Mutating a nanobody against an HPt domain-containing protein

The starting design is a nanobody with no reliably predicted way of sitting on its target, an HPt domain-containing protein from unclassified Paracoccaceae. All structures and outcomes here are computed, and none has been confirmed by experiment.

Target sequence: MTDEILNKRVLGELSEQLSHDTAEMLLTRYEDEANALMTLLNSQQGKDAPVEDLIKDIHKTAGSSAQLGLSAMRHKLNVIEVNVKQQGVDALWSEIDNLNTLWKDSKDAIRNEGFLS

Starting nanobody: QVQLQESGGGLVQPGGSLTLSCAASGYIEDIFIMGWFRQAPGKENEGVAAIYLRYDVPTYADSVKGRFTISRDNAKDTVYLRMNSLKPEDTAIYYCASLDLLLLKRGLADYWGQGTQVTVSS

Backbone model:
Amino acid sequence: MTDEILNKRVLGELSEQLSHDTAEMLLTRYEDEANALMTLLNSQQGKDAPVEDLIKDIHKTAGSSAQLGLSAMRHKLNVIEVNVKQQGVDALWSEIDNLNTLWKDSKDAIRNEGFLS
Amino acid sequence: QVQLQESGGGLVQPGGSLTLSCAASGYIEDIFIMGWFRQAPGKENEGVAAIYLRYDVPTYADSVKGRFTISRDNAKDTVYLRMNSLKPEDTAIYYCASLDLLLLKRGLADYWGQGTQVTVSS
Repeated sequence: MTDEILNKRVLGELSEQLSHDTAEMLLTRYEDEANALMTLLNSQQGKDAPVEDLIKDIHKTAGSSAQLGLSAMRHKLNVIEVNVKQQGVDALWSEIDNLNTLWKDSKDAIRNEGFLS
Repeated sequence: QVQLQESGGGLVQPGGSLTLSCAASGYIEDIFIMGWFRQAPGKENEGVAAIYLRYDVPTYADSVKGRFTISRDNAKDTVYLRMNSLKPEDTAIYYCASLDLLLLKRGLADYWGQGTQVTVSS
């Protein structure tokens, strides 16, 4: 289950090559980015935003997720991006509860590895 | 592939300053961390400073905090290490390094430059 949410090899390599403190700082910034995205998507501002801007923000966070080993977040955000482009923005709103749950579980997984306070 | 080229090394007296440059070429839009590592004679390689390009967040080893500054030229995809108040213990080969999305897709393999010598002595 943790391998599905979190690629521990990526985090291990980052810690080894850059230090644990540096990896922790990067994951803290990622948490800030992902929290900001989730806040936007759960707000009226997000529901009123141009879909192109939402896709851009989703795409950006999917890239950050991949770079830091958040495999499940990357996959879910990529699927949402594709579905929104093909079927319209309602594909995003229908997934919002699942995305919220995944983000909570992803934060918990990172904390269990000792990277978030 | 990303290629990294360091410059700016040299000989300097204690208390002096140097600025190292690292220019990245290739698929540089995917680079997310760039940084500096150093290796002194007979010692292990150590991280000196790094910047996460997406968030523009610098980090520093404790031994260089307050003396070294890492920064970025957005227009040239170049990262700089400004080294002030240099000490003999800063003598080392300094390596630029990066990690990008292509490494994550194919496994973790870092890109490293060839190194530039910094010597601090009277």

Residues are numbered sequentially along each chain, without an antibody numbering scheme. Every mutant is made from the parent sequence, meaning the best nanobody so far, and its mutations lie in the binding loops CDR1, CDR2 and CDR3.

1. What happens on changing phenylalanine 32 to tryptophan in CDR1 and aspartate 110 to valine in CDR3? Predicted binding is essentially unchanged. With a larger ring and one less negative charge, the nanobody still finds no definite position on the target, so there are no contacts to interpret. Neither mutation is kept.

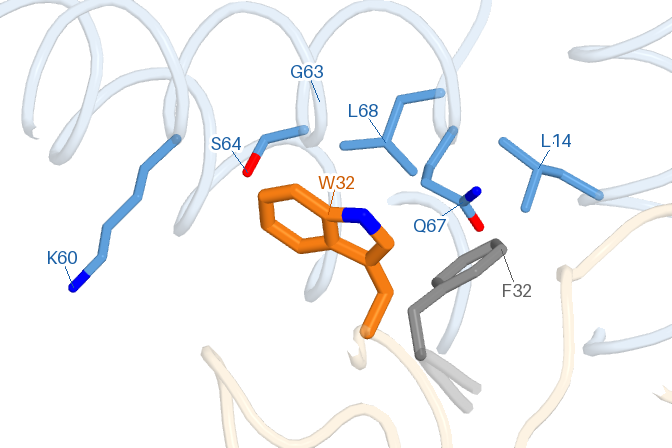
Phenylalanine 32 to tryptophan near target Lys60, Gly63 and Gln67, with the old side chain gray, the new one orange and target residues blue. Dashes in these pictures mark polar contacts in a single prediction; some don't hold up in repeat predictions, and the text doesn't count them.

2. What does tyrosine 52 to phenylalanine do in CDR2? It improves predicted binding. The nanobody now takes a defined position, with its Phe52 against target Leu18 and Leu26. Only a hydroxyl group has been removed, and these leucines probably favor a ring that brings no polar group to bury. This mutant becomes the parent sequence.

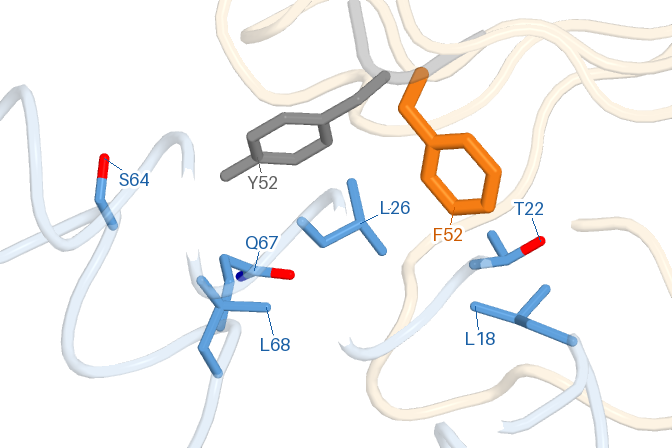
Tyrosine 52 to phenylalanine, with target Leu18, Thr22 and Leu26.

3. How does the design respond to glutamate 29 to aspartate in CDR1, with arginine 54 to valine and aspartate 56 to glycine in CDR2? Predicted binding is reduced, and the nanobody's placement becomes uncertain. Of the original residues, only Arg54 has steady contacts: a salt bridge to target Glu33, a hydrogen bond to Ser64 and packing against Lys60. Losing these may matter, but glycine could also loosen the loop.

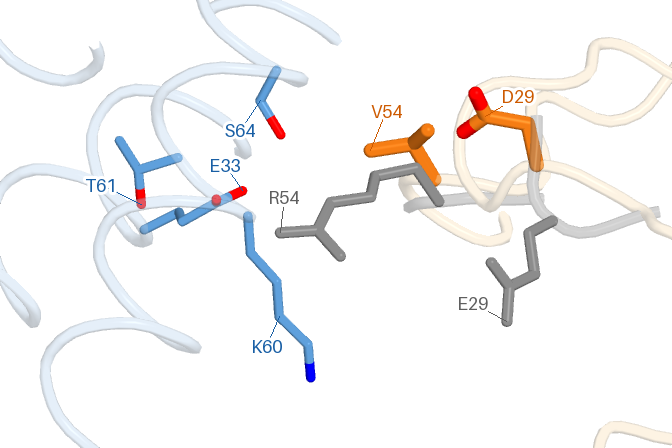
Arginine 54 to valine and glutamate 29 to aspartate, laid onto the earlier pose, with target Glu33, Lys60 and Ser64.

4. Does leucine 108 to aspartate in CDR3 make a difference? Predicted binding stays about the same. Neither side chain has a lasting contact with the target, which may be why the new charge is tolerated. The nanobody shifts and brings its Thr59 against target Leu18, but the mutation is not carried forward.

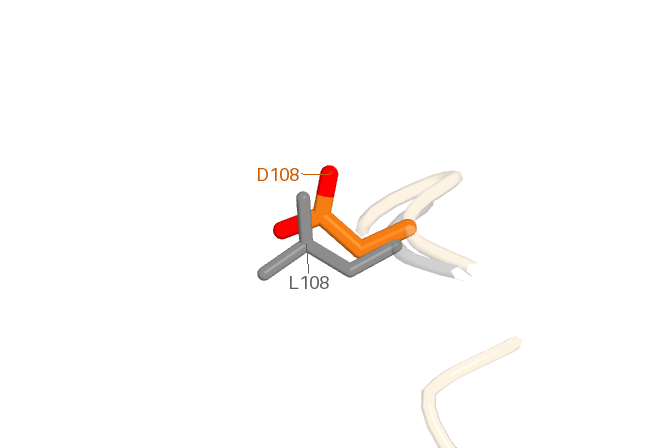
Leucine 108 to aspartate, with the old binder laid onto the new pose and no target residue near enough to draw.

5. What about phenylalanine 52 to isoleucine? This reduces predicted binding. The ring rests on target Leu18 and Leu26 in the parent sequence, whereas the mutant has no dependable placement. Both side chains are hydrophobic, so the reach or flat shape of phenylalanine seems to count as well.

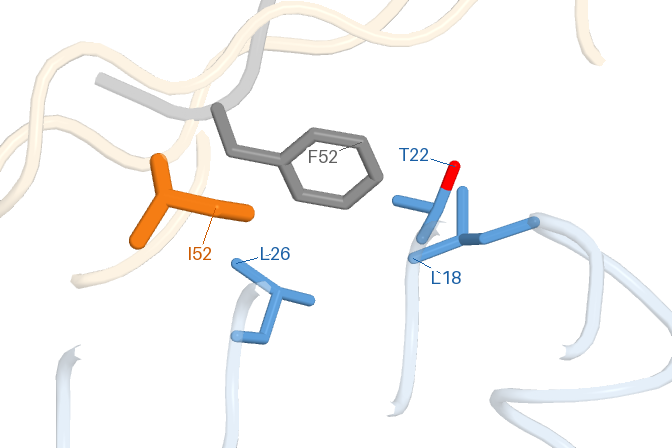
Phenylalanine 52 to isoleucine, with target Leu18, Thr22 and Leu26.

6. What follows from leucine 101 to phenylalanine in CDR3? Predicted binding is roughly unchanged. The leucine touches target Leu14 and Gln67, while the ring, in a shifted complex, meets Val10, Leu14 and Leu18. Binder Tyr55 also gains a backbone hydrogen bond to target Arg29. The exchange of contacts appears to be an even one, and the parent sequence stays.

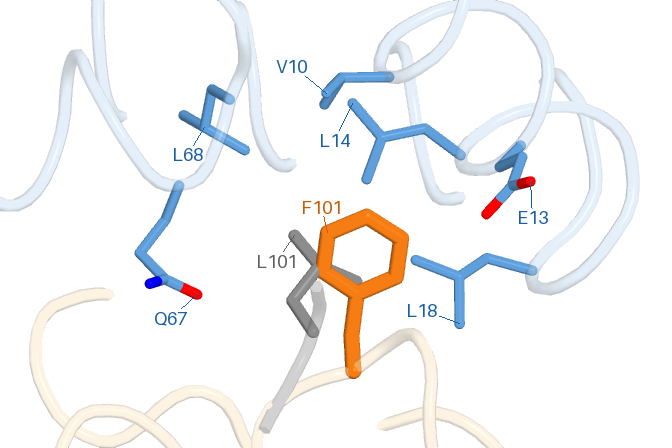
Leucine 101 to phenylalanine, with target Val10, Leu14, Leu18 and Gln67.

7. What if CDR2 takes arginine 54 to glutamate and proline 58 to alanine? Predicted binding holds about level. Arginine pairs with target Glu33 but lies near the like charge of target Lys60; glutamate pairs with Lys60 instead. With both charges nearby, this spot may have little preference for either sign. Binder position 58 has no steady contact either way. The nanobody shifts, its Tyr55 and Thr59 gaining contacts with target Arg29 and Leu18, but neither mutation is kept.

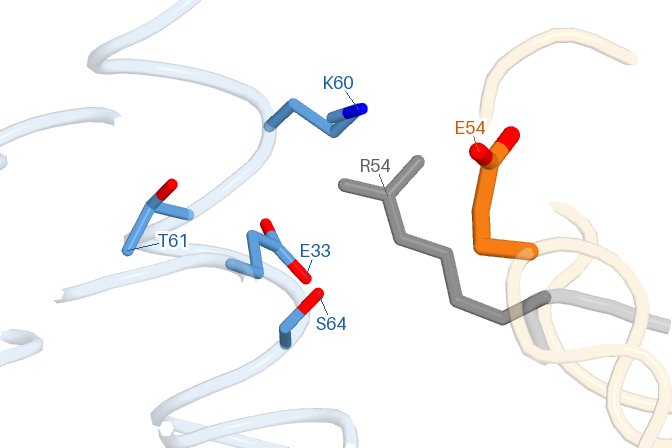
Arginine 54 to glutamate, with target Glu33, Lys60 and Ser64.

8. What comes of isoleucine 33 to threonine in CDR1 together with leucine 101 to tyrosine? Predicted binding is greatly improved. Threonine hydrogen-bonds to target Gln67, where isoleucine had no steady partner, and the tyrosine lies against target Val10 and Gln67. As the nanobody repositions, its Glu29 and Asp30 gain hydrogen bonds to target His59, the former a backbone bond. Its Tyr55 trades a hydrogen bond to target Ser64 for a backbone bond to Arg29. Engaging Gln67 from two loops plausibly helps, though neither mutation can be credited alone. Both enter the parent sequence.

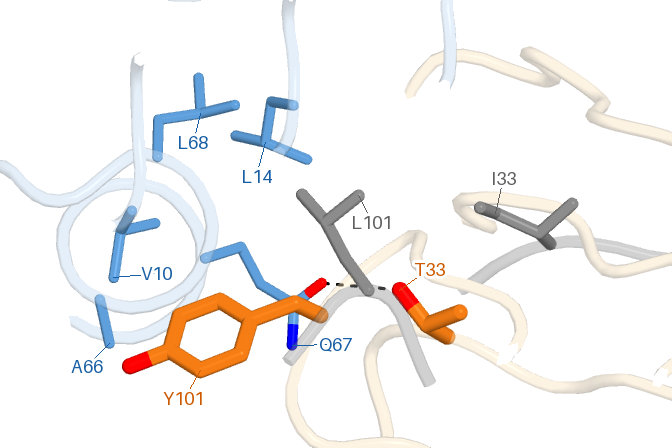
Leucine 101 to tyrosine and isoleucine 33 to threonine, with target Val10, Leu14 and Gln67.

9. How do glutamate 29 to tyrosine, phenylalanine 32 to leucine and, in CDR2, tyrosine 55 to histidine fare together? They sharply reduce predicted binding, leaving no clear placement. In the parent sequence, Glu29 bonds to target His59, Phe32 covers target Gly63 and Gln67, and Tyr55 lies along target Arg29 and Tyr30 while hydrogen-bonding to Glu33. Histidine may be too short to do the same, but any of the mutations could contribute.

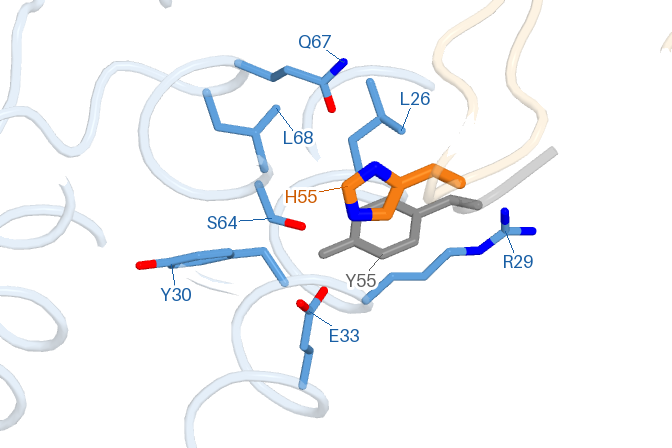
Tyrosine 55 to histidine, with target Arg29, Tyr30 and Glu33.

10. What is the effect of phenylalanine 32 to lysine, arginine 54 to serine and proline 58 to alanine? Predicted binding is reduced. The lysine still lies over target Gly63 and Gln67, and the alanine makes no steady contact. Serine only grazes target Lys60, giving up arginine's bonds to Glu33 and Ser64. Binder Glu29 also loses its bond to target His59. These losses may outweigh a new contact between binder Leu102 and target Leu26.

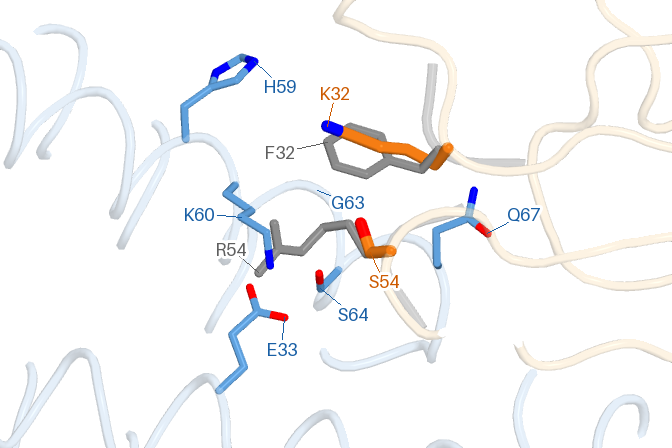
Phenylalanine 32 to lysine and arginine 54 to serine, with target Glu33, Lys60, Gly63 and Gln67.

11. What happens with threonine 33 to isoleucine, plus leucine 99 to alanine and tyrosine 101 to glutamate in CDR3? The reduction in predicted binding is large. All three original residues touch target Gln67, the leucine only lightly, and none of the replacements keeps a steady target contact. The nanobody moves, gaining some CDR2 contacts but losing its bonds to target His59. This supports the idea that binder Thr33 and Tyr101 together help hold CDR1 in place.

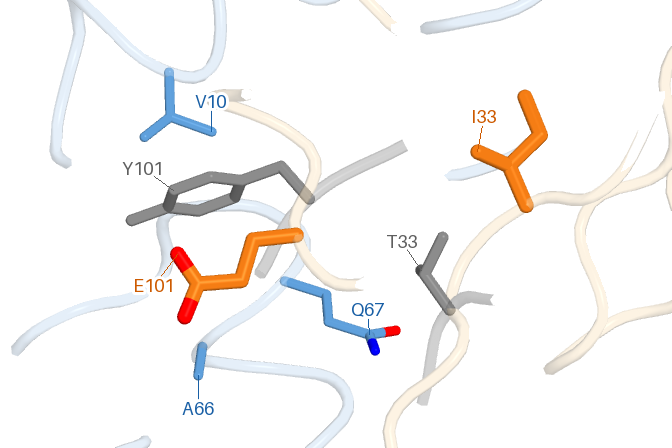
Tyrosine 101 to glutamate and threonine 33 to isoleucine, with target Val10, Ala66 and Gln67.

12. Where do glutamate 29 to methionine, aspartate 30 to leucine and arginine 54 to histidine lead? They lead to reduced predicted binding. Methionine keeps the backbone bond to target His59 and also leans on it, but leucine's side chain cannot replace aspartate's hydrogen bond there. The new histidine retains contact with target Lys60 and Ser64, without the salt bridge to Glu33. Either missing polar contact could be responsible.

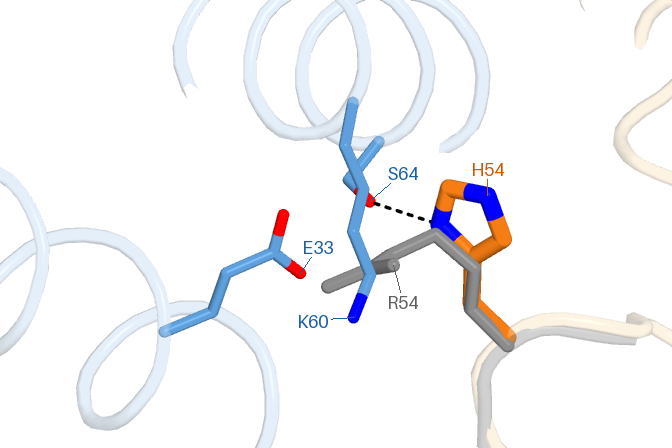
Arginine 54 to histidine, with target Glu33, Lys60 and Ser64.

13. What do aspartate 30 to serine and, in CDR3, leucine 104 to isoleucine do? Predicted binding is strongly reduced. The shorter serine loses the hydrogen bond to target His59, while isoleucine brushes target Gln17 much as leucine does. Elsewhere, binder Tyr101 leaves target Gln67 and binder Lys105 loses its salt bridge to target Glu13, although binder Leu102 gains a backbone bond to Gln67. Modest substitutions can apparently disturb contacts beyond their own.

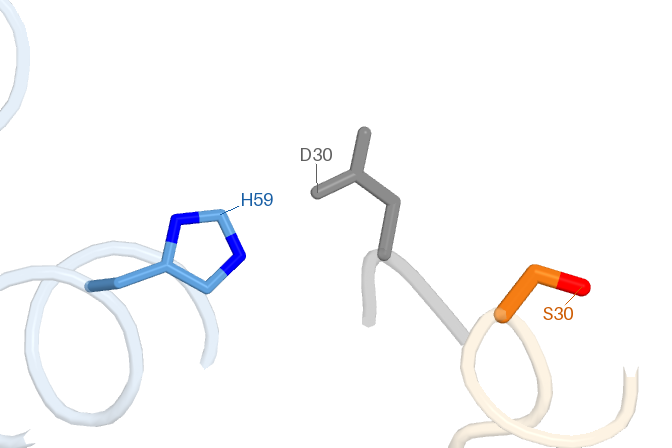
Aspartate 30 to serine, with target His59.

14. How does CDR3 take leucine 102 to phenylalanine with leucine 104 to valine? Predicted binding is greatly reduced. The phenylalanine keeps the contact with target Leu18 and adds Leu26 and a backbone bond to Gln67, while valine loses the light touch on target Gln17. Again binder Tyr101 parts from target Gln67, and binder Lys105 from target Glu13. The local gains may come at the expense of the rest of the loop.

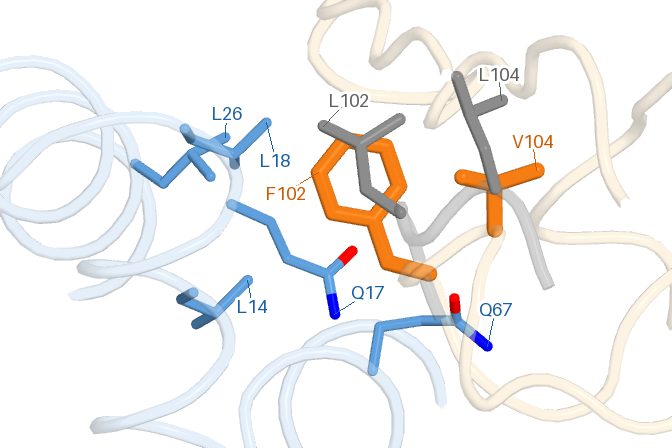
Leucine 102 to phenylalanine and leucine 104 to valine, with target Gln17, Leu18, Leu26 and Gln67.

15. And leucine 102 to methionine on its own? It reduces predicted binding. Methionine still meets target Leu18 and adds a backbone hydrogen bond to Gln17, while binder Leu99 gains one to target Gln67. These contacts do not explain the result, but the single mutation shows that the predictions prefer leucine here.

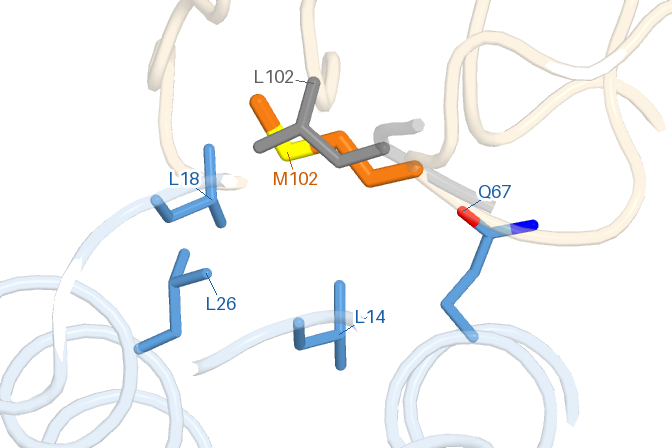
Leucine 102 to methionine, with target Leu14, Leu18, Leu26 and Gln67.

16. What results from phenylalanine 32 to tyrosine with leucine 103 to arginine in CDR3? Predicted binding is reduced. Tyrosine preserves the packing on target Gly63 and Gln67. The leucine, however, fits against target Glu13, Leu14 and Gln17, and arginine merely skims Glu13 and Gln17. Despite new packing elsewhere in CDR3, binder Lys105 loses its salt bridge and binder Glu29 its backbone bond. A positive charge near target Glu13 seems a poor substitute for leucine's fit, though the tyrosine may share the blame.

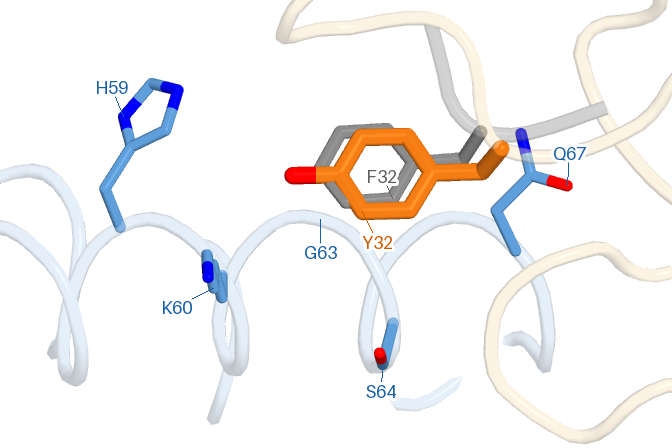
Phenylalanine 32 to tyrosine, with target His59, Gly63 and Gln67.

17. What about tyrosine 27 to tryptophan in CDR1, arginine 54 to leucine in CDR2 and aspartate 100 to asparagine in CDR3? Predicted binding is improved. The leucine gives up bonds to target Glu33 and Ser64 but still rests on Lys60, possibly relieving repulsion between positive charges. Asparagine keeps the backbone bond to target Gln67, and neither ring at position 27 has a steady target contact. Binder Thr59 and Leu104 now press on target Gln17, and binder Leu99 gains a backbone bond to target Gln67. The mutations' shares cannot be separated, and all three join the parent sequence.

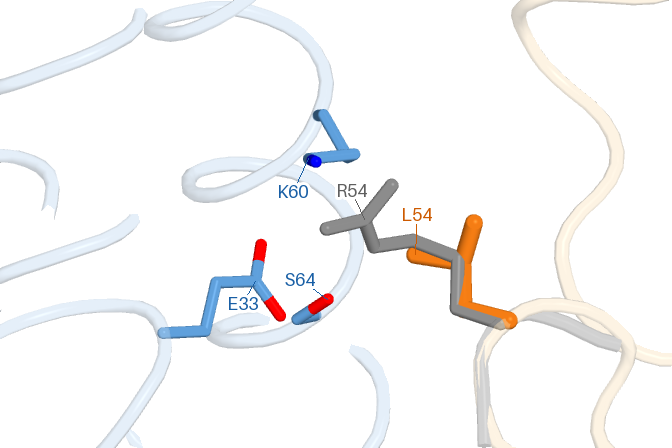
Arginine 54 to leucine, with target Glu33, Lys60 and Ser64.

18. How does a mutant with phenylalanine 32 to serine, leucine 99 to asparagine and leucine 103 to tyrosine compare? Its predicted binding is much reduced. Serine leaves only a faint contact with target Gln67, where the ring spanned Lys60, Gly63 and Gln67. Asparagine loses the backbone bond to target Gln67, and tyrosine scarcely reaches target Gln17. The nanobody shifts, gaining CDR2 packing while its Glu29, Asp30 and Thr33 lose their hydrogen bonds. Those bonds may depend on the hydrophobic residues that seat the loops.

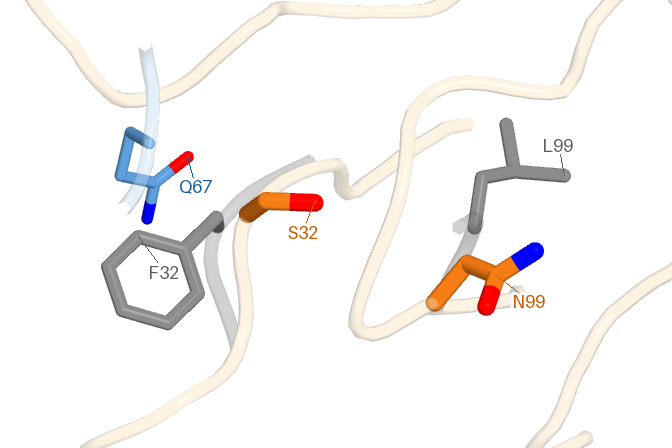
Phenylalanine 32 to serine and leucine 99 to asparagine near target Gln67, with the old binder laid onto the new pose.

19. What do aspartate 30 to asparagine and tyrosine 55 to tryptophan bring? Predicted binding is reduced. Asparagine only brushes target His59, where aspartate makes a hydrogen bond. Tryptophan keeps the bond to target Glu33 and extends its packing to Ser64 and Leu68, but loses tyrosine's hydrogen bonds with target Arg29 and Tyr30. Binder Phe32 also moves from target Lys60 and Gln67 to His59, and binder Phe52 leaves target Ser64. The larger ring may crowd its neighbors, though the lost aspartate could matter as much.

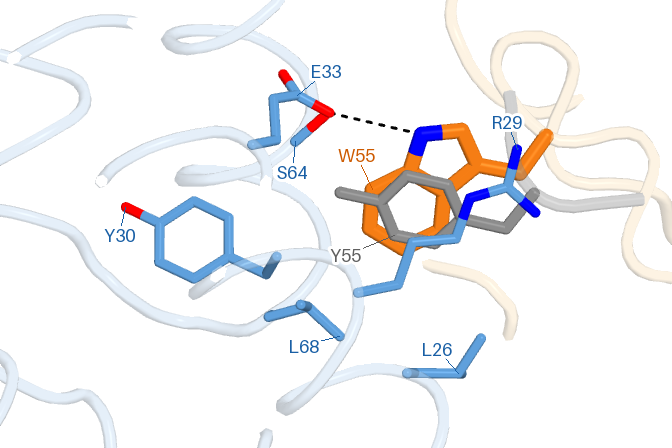
Tyrosine 55 to tryptophan, with target Leu26, Arg29, Tyr30 and Glu33.

The best design overall is mutant 17, whose predicted binding is greatly improved over the start and whose interface is modelled with confidence. It carries tyrosine 27 to tryptophan, isoleucine 33 to threonine, tyrosine 52 to phenylalanine, arginine 54 to leucine, aspartate 100 to asparagine and leucine 101 to tyrosine.

Final nanobody: QVQLQESGGGLVQPGGSLTLSCAASGWIEDIFTMGWFRQAPGKENEGVAAIFLLYDVPTYADSVKGRFTISRDNAKDTVYLRMNSLKPEDTAIYYCASLNYLLLKRGLADYWGQGTQVTVSS

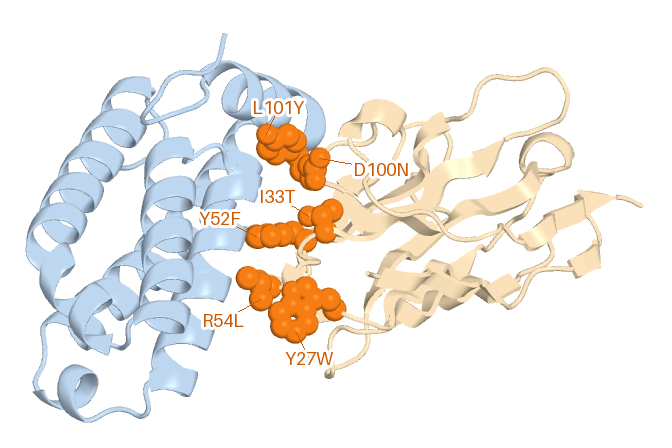
The whole final complex, with the target pale blue, the binder pale orange and side chains that differ from the start as orange spheres.

The predictions favor a binder that lies across the target's helices and surrounds target Gln67 with all three loops. In CDR1, that means phenylalanine at 32 over target Gly63, a small hydrogen-bonding threonine at 33 for target Gln67, and aspartate at 30 for target His59. Every mutant replacing that aspartate has reduced predicted binding, although each carries other mutations too.

In CDR2, phenylalanine at 52 is favored over both tyrosine and isoleucine, as single mutations show; in the final complex it lies against target Ser64 and Gln67. Tyrosine at 55 combines packing with hydrogen bonds around target Arg29, Tyr30 and Glu33. Position 54 does not need a salt bridge, since leucine against target Lys60 serves in the best design.

In CDR3, the favored arrangement has backbone bonds from positions 99 and 100 to target Gln67, and tyrosine at 101 against target Val10 and Gln67. Leucines at 102 to 104 follow the target helix bearing Leu14, Gln17 and Leu18, and lysine at 105 pairs with target Glu13.

The predictions argue against methionine at binder position 102, and against combinations that replace binder Phe32, Tyr55 or the leucines at 102 to 104. They also discourage adding contacts at one position when the price is the existing hold on target His59, Gln67 or Glu13.